Nanobody variants against Wallemia ribosomal protein S6

Target, ribosomal protein S6 from Wallemia: MSYDAISIIACFFQGQIKMPLYNILCVAAHYPEIAPIRELLKTTTQIINNGGGLIKNVDYWGTQTLPNKMIRHQQIYDKGDYVHMSFLASPPLLKNVNNLLKLDPRVIRWQTTKEKM

Starting nanobody, numbered sequentially along the chain: QVQLVESGGGLVQAGGSLRLSCAASGFMFDLHAMGWYRQAPGKQRELVAAINFLDETLYGDSVKGRFTISRGNAKNTVYLQMNSLSVEDTAVYYCARNKFGYQLTGERSEYPYWGQGTQVTVSS

Backbone model:
């Protein structure tokens, strides 16, 4: 006989286990329309939600001239759209988010930080 | 400069329907959460509905099942479809922009930008 009820009770109590809070500051390529940035953010939030994470904030900081020109895939960028995201996620889920940003041609660079406690 | 302009208010008989619109400009509309509030005479402004950039929604208890918030990103416009109206829905309706794009909340402090309002009057 399966003791799935005991396992479910244990998972319920462990469901209160704190996931780390991460912040990502992302510099995206600047486009004439905002739709590519919205789609990048939509895809990223879907990965987080589907992976069991919890989004706290998504904030668009605007377009800024980059203090040093950046090169990505032999393209030169002198402007970038800055987006900040904060979310709770397991470390494996964060790794998936980082892989998404690494492969996305709309992303010039990004930095992930972990909030303490 | 952020601008929010409401339209579609007016006089309607009880049981009727009305659709409010809020034209937005001066910010990245697609990336912000939006809300509708209302203020009846002698009362505080109260949340009617909110929608985030993922089209997830939150409704006030008194309007659930009767009102629907939606957004048209191509037109930078947020909508409020109001069905089954009653006299208690008589108020000035305000469009508001959240600080952020994701959080669904009725906390007024999270909405720093407001329109001028449109009057909705429901007659018995």
């Amino acid at each position: 006989m399966s003791y799935d009820a005991i396992s479910i009770i244990a998972c319920f109590f462990q469901g209160q286990i704190k996931m780390p809070l991460y912040n990502i500051l992302c510099v995206a390529a600047h486009y004439p329309e905002i739709a590519p940035i919205r789609e990048l953010l939509k895809t990223t939030t879907q990965i987080i939600n589907n992976g069991g994470g919890l989004i706290k904030n998504v904030d668009y900081w605007g377009t800024q001239t980059l203090p040093n020109k950046m090169i990505r895939h032999q393209q030169i960028y002198d402007k970038g759209d800055y987006v900040h995201m904060s979310f709770l996620a397991s470390p494996p889920l964060l790794k998936n988010v980082n892989n998404l940003l690494k492969l996305d041609p709309r992303v010039i660079r990004w930095q992930t930080t972990k909030e303490k406690m | 400069q952020v601008q929010l302009v409401e339209s579609g208010g007016g006089l309607v008989q009880a049981g009727g329907s009305l659709r409010l619109s809020c034209a937005a400009s001066g910010f990245m509309f697609d990336l912000h959460a939006m809300g509708w509030y209302r203020q009846a005479p002698g009362k505080q402004r109260e949340l009617v509905a909110a929608i985030n950039f993922l089209d997830e929604t939150l409704y006030g208890d008194s309007v659930k099942g009767r009102f629907t918030i939606s957004r048209g990103n191509a037109k930078n416009t947020v909508y409020l479809q109001m069905n089954s109206l009653s006299v208690e829905d008589t108020a000035v309706y305000y469009c508001a922009r959240n600080k952020f794009g994701y959080q669904l909340t009725g906390e007024r402090s999270e909405y720093p930008y407001w329109g001028q309002g449109t009057q909705v009057t429901v007659s018995s």

All structures and binding effects described here were computed, and none was measured.

1. The first design made one swap in the nanobody's CDR1, p.Met28Ala, where methionine had rested against Ile34 and Tyr60 of the target. Computed binding went up, and this design became the current lead. Alanine reached both of the same partners, while binder Tyr102 gained a contact with target Val58. A methyl group apparently sufficed here, perhaps because it fitted without the cost of ordering a long, flexible side chain.

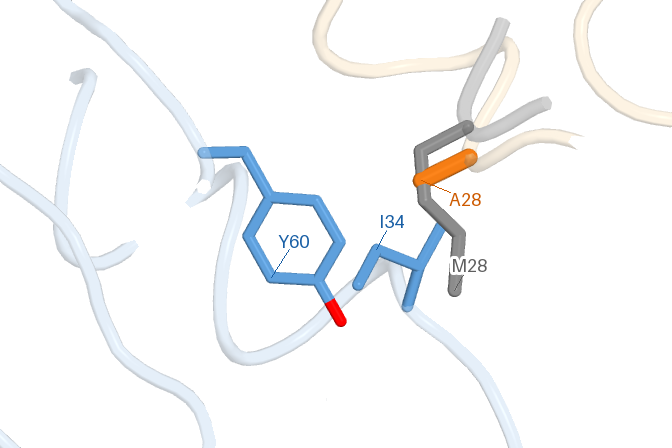
The p.Met28Ala swap, with the old side chain in gray, the new one in orange, and target Ile34 and Tyr60 in blue. Only one of the repeated predictions is pictured each time, with dashes for its possible hydrogen bonds; only those that persist from model to model count as bonds in the text.

2. This design combined p.Phe53Asn in CDR2 with p.Lys99His and p.Phe100Thr in CDR3. Phe53 had lain against target Leu41 and Val58, Lys99 had grazed target Asp59, and Phe100 had covered target Asn57 and Asp59. The result was far inferior to the current lead by the score. No reliable binding pose emerged, so new contacts could not be read. Placing polar asparagine against two hydrophobic residues was one plausible cause, although no swap was isolated.

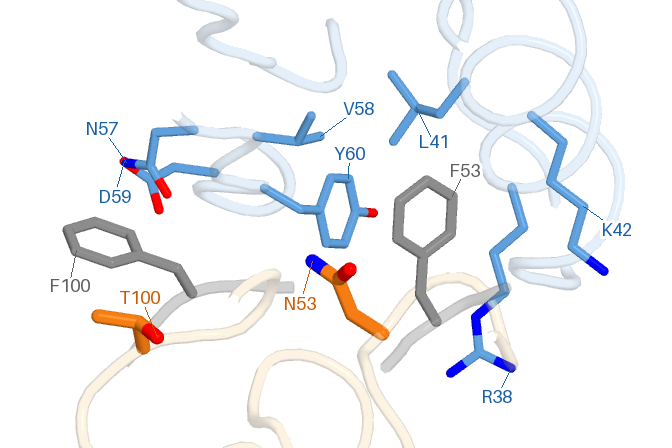
The p.Phe53Asn and p.Phe100Thr swaps, with target Leu41, Asn57, Val58 and Asp59.

3. Three CDR3 swaps came together: p.Phe100Ser, p.Tyr102Phe and p.Pro112Ala. Phe100 had touched target Asn57 and Asp59, Tyr102 had met target Thr45, Ile55 and Val58, and Pro112 had no lasting partner. The combination was expected to hurt binding. Ser100 hydrogen-bonded to the backbone of target Val58, and binder Asp55 gained a salt bridge with target Arg38. Phe102 kept two of tyrosine's partners but lost Thr45, which suggested that the hydroxyl group helped at the polar edge of this patch.

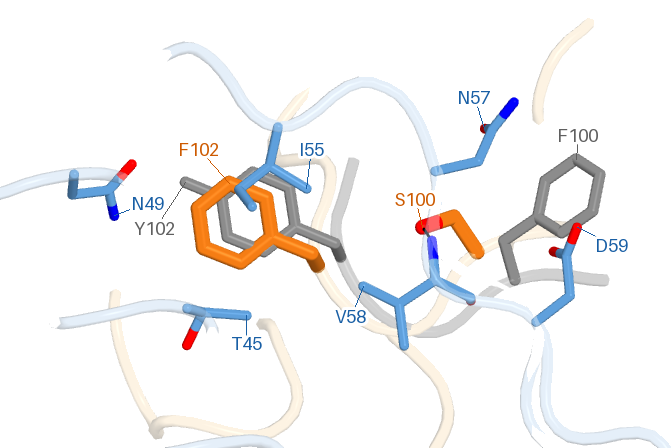
The p.Tyr102Phe and p.Phe100Ser swaps beside target Thr45, Ile55, Asn57, Val58 and Asp59.

4. The swaps here were p.Asp30Trp in CDR1, with p.Lys99Thr and p.Tyr102Val in CDR3. Asp30 had contacted target Ile34 and Arg38, Lys99 had brushed target Asp59, and Tyr102 had spanned target Thr45, Ile55 and Val58. Computed binding went down sharply, and the nanobody could not be placed with confidence. Valine may have been too short to replace the tyrosine ring, or tryptophan too bulky for its position.

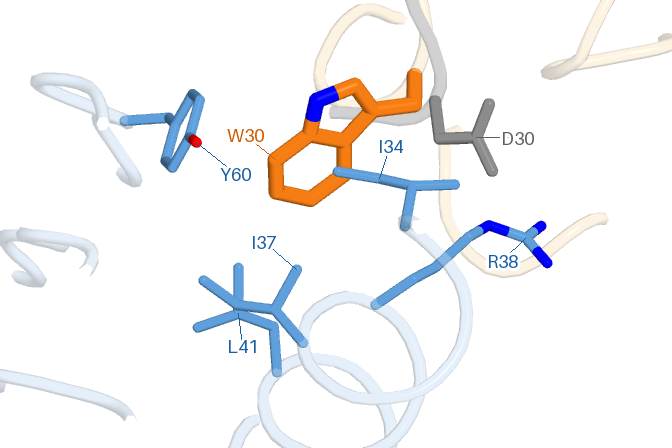
The p.Asp30Trp swap among target Ile34, Ile37, Arg38, Leu41 and Tyr60.

5. Next came p.Asp30Glu, p.Phe53Ile and p.Arg108Pro. Asp30 had sat against target Ile34 and Arg38, and Phe53 against target Leu41 and Val58, while Arg108 in CDR3 had no consistent contact. By the score, this design was greatly inferior. Glu30 kept both partners, and Pro108 likewise had none that lasted. Ile53 retained Leu41 and made a backbone hydrogen bond to target Arg38, but lost Val58. The shorter, branched side chain seemed unable to bridge the target's helix and strand as phenylalanine had, though proline could also have disturbed CDR3.

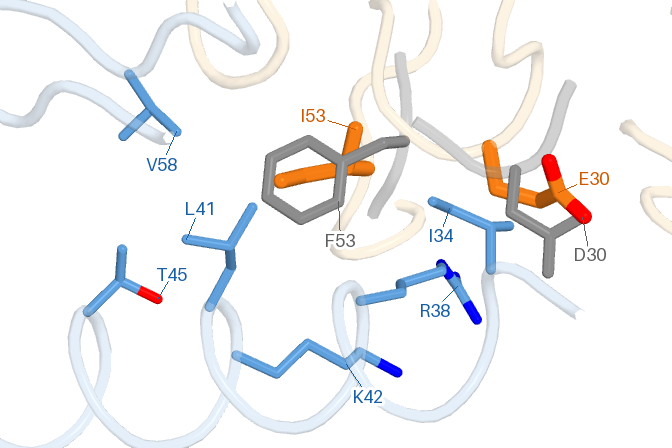
The p.Phe53Ile and p.Asp30Glu swaps, with target Ile34, Arg38, Leu41 and Val58.

6. Each CDR received one swap: p.Ala28Pro, p.Leu54Tyr and p.Gly101Asp. Ala28 had touched target Ile34 and Tyr60, Leu54 had leaned on target Lys42 and Thr45, and Gly101 had shared a backbone-to-backbone hydrogen bond with target Val58. Together they were expected to hurt binding severely. The model gave no dependable pose to explain why. Proline might have bent CDR1, tyrosine might have crowded the target helix, or aspartate might have brought a negative charge too near target Asp59.

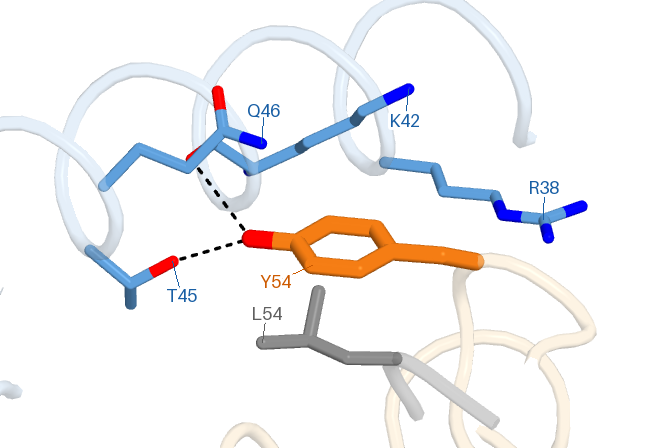
The p.Leu54Tyr swap beside target Arg38, Lys42, Thr45 and Gln46.

7. This design carried p.Asp30Tyr, p.Lys99Arg and p.Gly101Met. On the target, Asp30 had met Ile34 and Arg38, Lys99 had skimmed Asp59, and Gly101 had bonded to the Val58 backbone. Computed binding fell a long way. Tyr30 kept only Ile34, and Arg99 remained marginal. Met101 lay across target Val58, Asp59 and Tyr60 but lacked the backbone hydrogen bond. Binder Phe100 also lost target Asp59, while binder Asp55 gained a salt bridge with target Arg38. The added side chain at 101 may have pushed CDR3 out of alignment with the target strand.

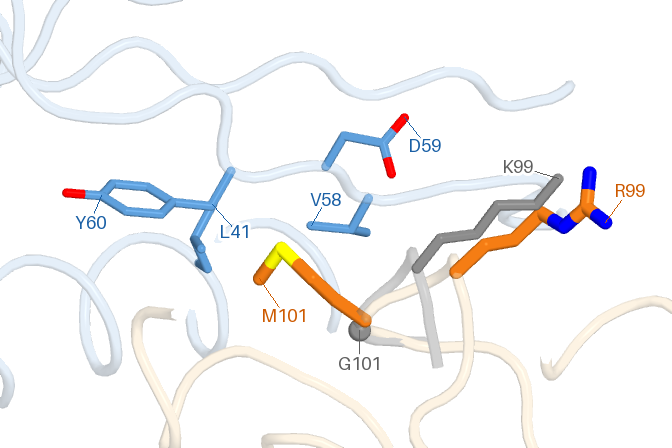
The p.Gly101Met and p.Lys99Arg swaps near target Leu41, Val58, Asp59 and Tyr60.

8. The pair p.Asp30Glu and p.Phe53Met replaced the aspartate touching target Ile34 and Arg38 and the phenylalanine touching target Leu41 and Val58. It proved far inferior by the score. The contacts did not explain this, since all four partners remained and Glu30 formed a salt bridge with Arg38. Read alongside design 5, the result hinted that a flat, rigid ring at 53 mattered beyond hydrophobicity, although both designs also carried Glu30.

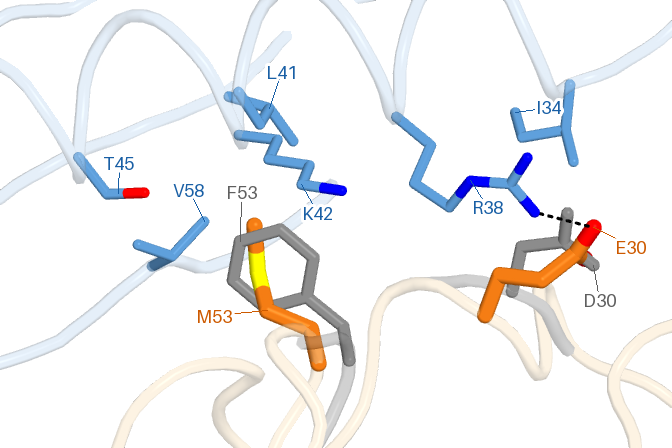
The p.Phe53Met and p.Asp30Glu swaps, with target Ile34, Arg38, Leu41 and Val58.

9. Three side chains grew through p.Ala28Val, p.Asp30Glu and p.Gly101Val. Their target partners had been Ile34 and Tyr60 for Ala28, Ile34 and Arg38 for Asp30, and the Val58 backbone for Gly101. Computed binding went down. Val28 kept both contacts, Glu30 kept only Ile34, and Val101 preserved the hydrogen bond while also pressing against Val58. Binder Phe53 lost target Val58 and picked up target Lys42, so valine at 101 may have nudged the ring from its place.

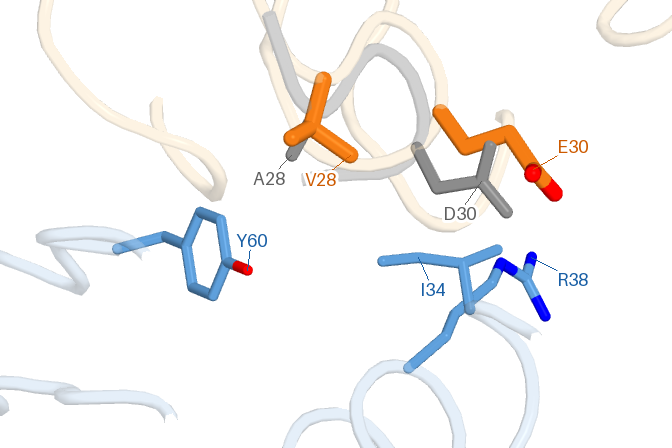
The p.Ala28Val and p.Asp30Glu swaps beside target Ile34, Arg38 and Tyr60.

10. Here p.Asp30Glu accompanied p.Phe100Ser and p.Gln103Thr. Asp30 had contacted target Ile34 and Arg38, Phe100 had covered target Asn57 and Asp59, and Gln103 in CDR3 had hydrogen-bonded to the target backbone at Ile55 and Lys56. The set was expected to help, and all three swaps joined Ala28 in the current lead. Glu30 touched only Ile34, and Ser100 merely grazed the strand. Thr103 kept the Lys56 bond and added one to target Asn57, while binder Phe53 gained contacts with target Arg38 and Lys42. Smaller polar residues may have suited the strand's polar side chains, but no single swap could take the credit.

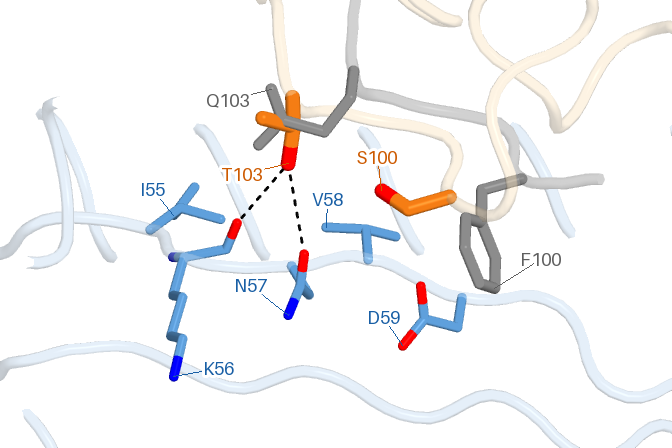
The p.Phe100Ser and p.Gln103Thr swaps along target Ile55 to Asp59.

11. The next design made p.His32Ile in CDR1, with p.Ser100Lys and p.Glu107Val in CDR3. His32 had just reached target Tyr60, Ser100 had brushed target Asn57 to Asp59, and Glu107 had no stable partner. Computed binding dropped steeply. Neither Ile32 nor Val107 held a contact, and Lys100 lay against Asn57. Binder Gly101 and Thr103 both lost their hydrogen bonds to the target backbone, and binder Phe53 no longer rested on target Arg38. The long lysine may have levered CDR3 away from the strand.

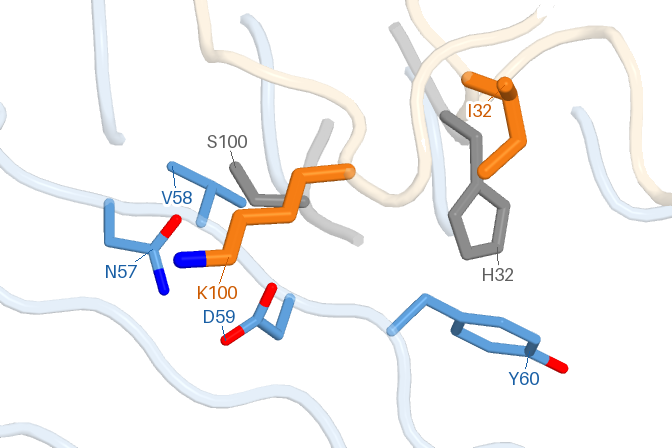
The p.Ser100Lys and p.His32Ile swaps, with target Asn57, Val58, Asp59 and Tyr60.

12. This design combined p.Glu30Met, p.Leu31Thr and p.Tyr102Asp. In CDR1, Glu30 had touched target Ile34, and Leu31 had nestled among target Ile34, Arg38 and Tyr60. Tyr102 had lain on target Ile55 and Val58 and hydrogen-bonded to target Asn49. The swaps were expected to hurt greatly, and no trustworthy complex was predicted. Two hydrophobic patches had probably lost their cover, one to a small polar residue and the other to a charged one.

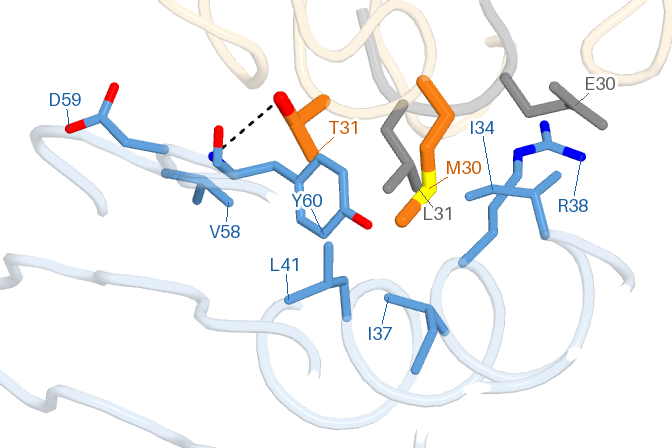
The p.Leu31Thr and p.Glu30Met swaps near target Ile34, Arg38, Leu41 and Tyr60.

13. The swaps p.His32Phe and p.Ser100Gly altered two lightly engaged residues: His32 had skimmed target Tyr60, and Ser100 target Asn57 to Asp59. The design was superior by the score and became the current lead, carrying both swaps forward. Phe32 settled against Tyr60, and binder Ala28 regained contact with target Ile34, while Gly100 only grazed Val58 and Asp59. Binder Phe53 stopped packing against target Arg38, and binder Thr103 lost its bond to target Asn57, so neither contact appeared essential. Packing between the aromatic rings, a more flexible CDR3, or both could have accounted for the gain.

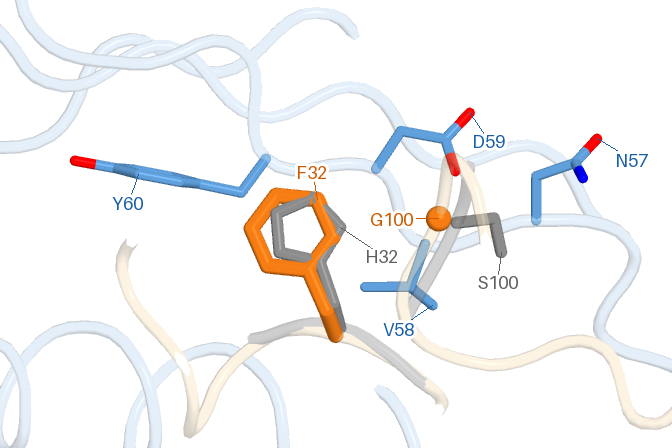
The p.Ser100Gly and p.His32Phe swaps, with target Asn57, Val58, Asp59 and Tyr60.

14. Another pair was p.Ala28Phe and p.Leu54Asp. Ala28 had sat against target Ile34 and Tyr60, and Leu54 against target Lys42 and Thr45. Computed binding went far down, leaving the pose uncertain. In keeping with design 1, a large side chain may have fitted poorly at 28. Aspartate at 54 offered a charge complementary to Lys42, but probably could not replace leucine's nonpolar contact with the helix.

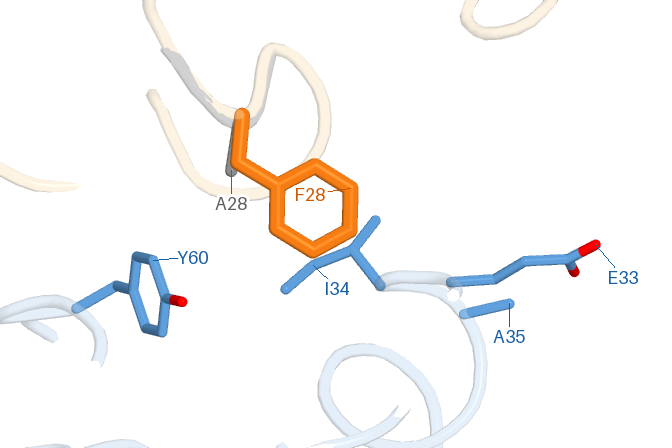
The p.Ala28Phe swap, laid onto the earlier design's pose, with target Glu33, Ile34, Ala35 and Tyr60.

15. This design brought together p.Leu31Trp, p.Phe53Thr and p.Gly100Lys. Leu31 had contacted target Ile34, Arg38 and Tyr60. Phe53 had bridged target Leu41 and Val58, with its backbone bonded to Arg38, and Gly100 had brushed target Val58 and Asp59. The score marked the design as far inferior, and no convincing pose was found. Tryptophan may have overfilled one site while threonine underfilled another, and lysine at 100 had already accompanied a large drop in design 11.

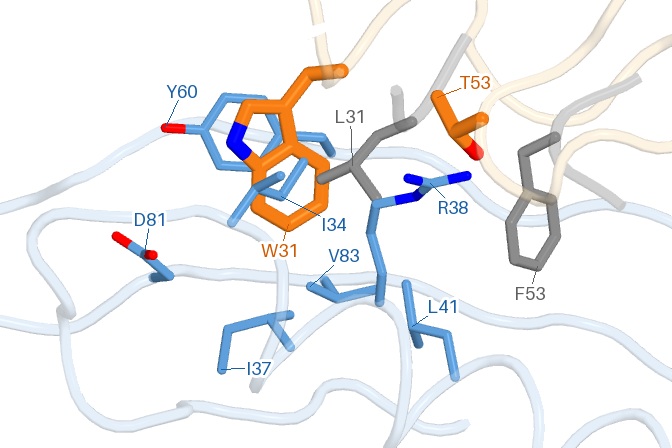
The p.Leu31Trp and p.Phe53Thr swaps among target Ile34, Arg38, Leu41 and Tyr60.

16. Neighboring CDR3 residues changed in p.Gly101Tyr and p.Tyr102Val. Gly101 had paired with the backbone of target Val58, and Tyr102 had covered target Thr45, Ile55 and Val58. These swaps were expected to hurt binding badly, and the nanobody's placement was unresolved. Moving the tyrosine back one position probably crowded the close approach of the backbones while leaving its former patch poorly covered.

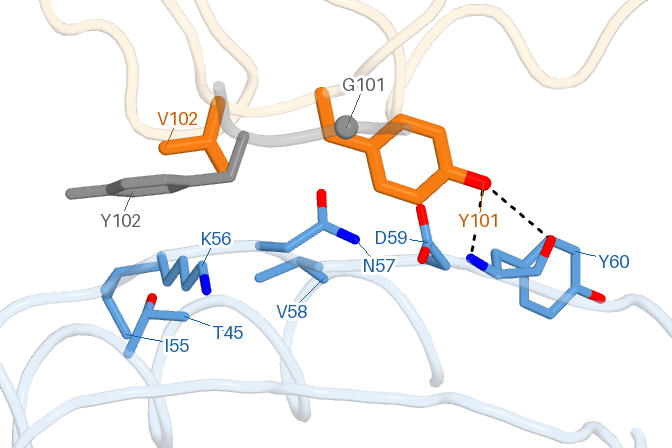
The p.Tyr102Val and p.Gly101Tyr swaps beside target Thr45 and Ile55 to Tyr60.

Design 13 was the best overall. It was far superior to the starting nanobody by the score, and its interface was predicted with confidence. Relative to the start, it carried p.Met28Ala, p.Asp30Glu, p.His32Phe, p.Phe100Gly and p.Gln103Thr.

Its sequence was: QVQLVESGGGLVQAGGSLRLSCAASGFAFELFAMGWYRQAPGKQRELVAAINFLDETLYGDSVKGRFTISRGNAKNTVYLQMNSLSVEDTAVYYCARNKGGYTLTGERSEYPYWGQGTQVTVSS

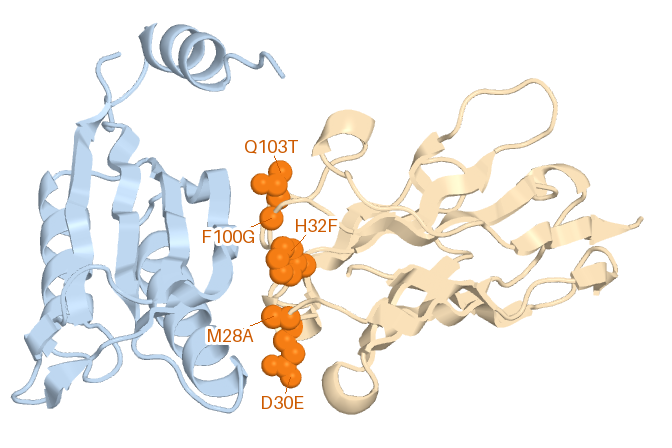
The whole final complex, with the target in pale blue, the binder in pale orange, and side chains that differ from the start as orange spheres.

The predictions favored a binder that covered the nonpolar surface between the target's helix and its neighboring strand. In CDR1, this meant a small Ala28, a medium hydrophobic Leu31 and an aromatic Phe32 around target Ile34 and Tyr60, with an acidic residue at 30 beside target Arg38. In CDR2, it meant the Phe53 ring across target Leu41 and Val58, and Leu54 against target Lys42 and Thr45. In CDR3, the predictions favored a close fit along the strand: serine or glycine at 100, Gly101 and Thr103 hydrogen-bonded to the target backbone at Val58 and Lys56, and Tyr102 over target Thr45, Ile55 and Val58.

They disfavored designs with bulk at binder position 28, lysine at 100, or any tested replacement of Leu31, Phe53, Leu54, Gly101 or Tyr102, and an added salt bridge to target Arg38 never offset the accompanying changes. Because only p.Met28Ala was tested alone, the other preferences remained inferences from combined swaps.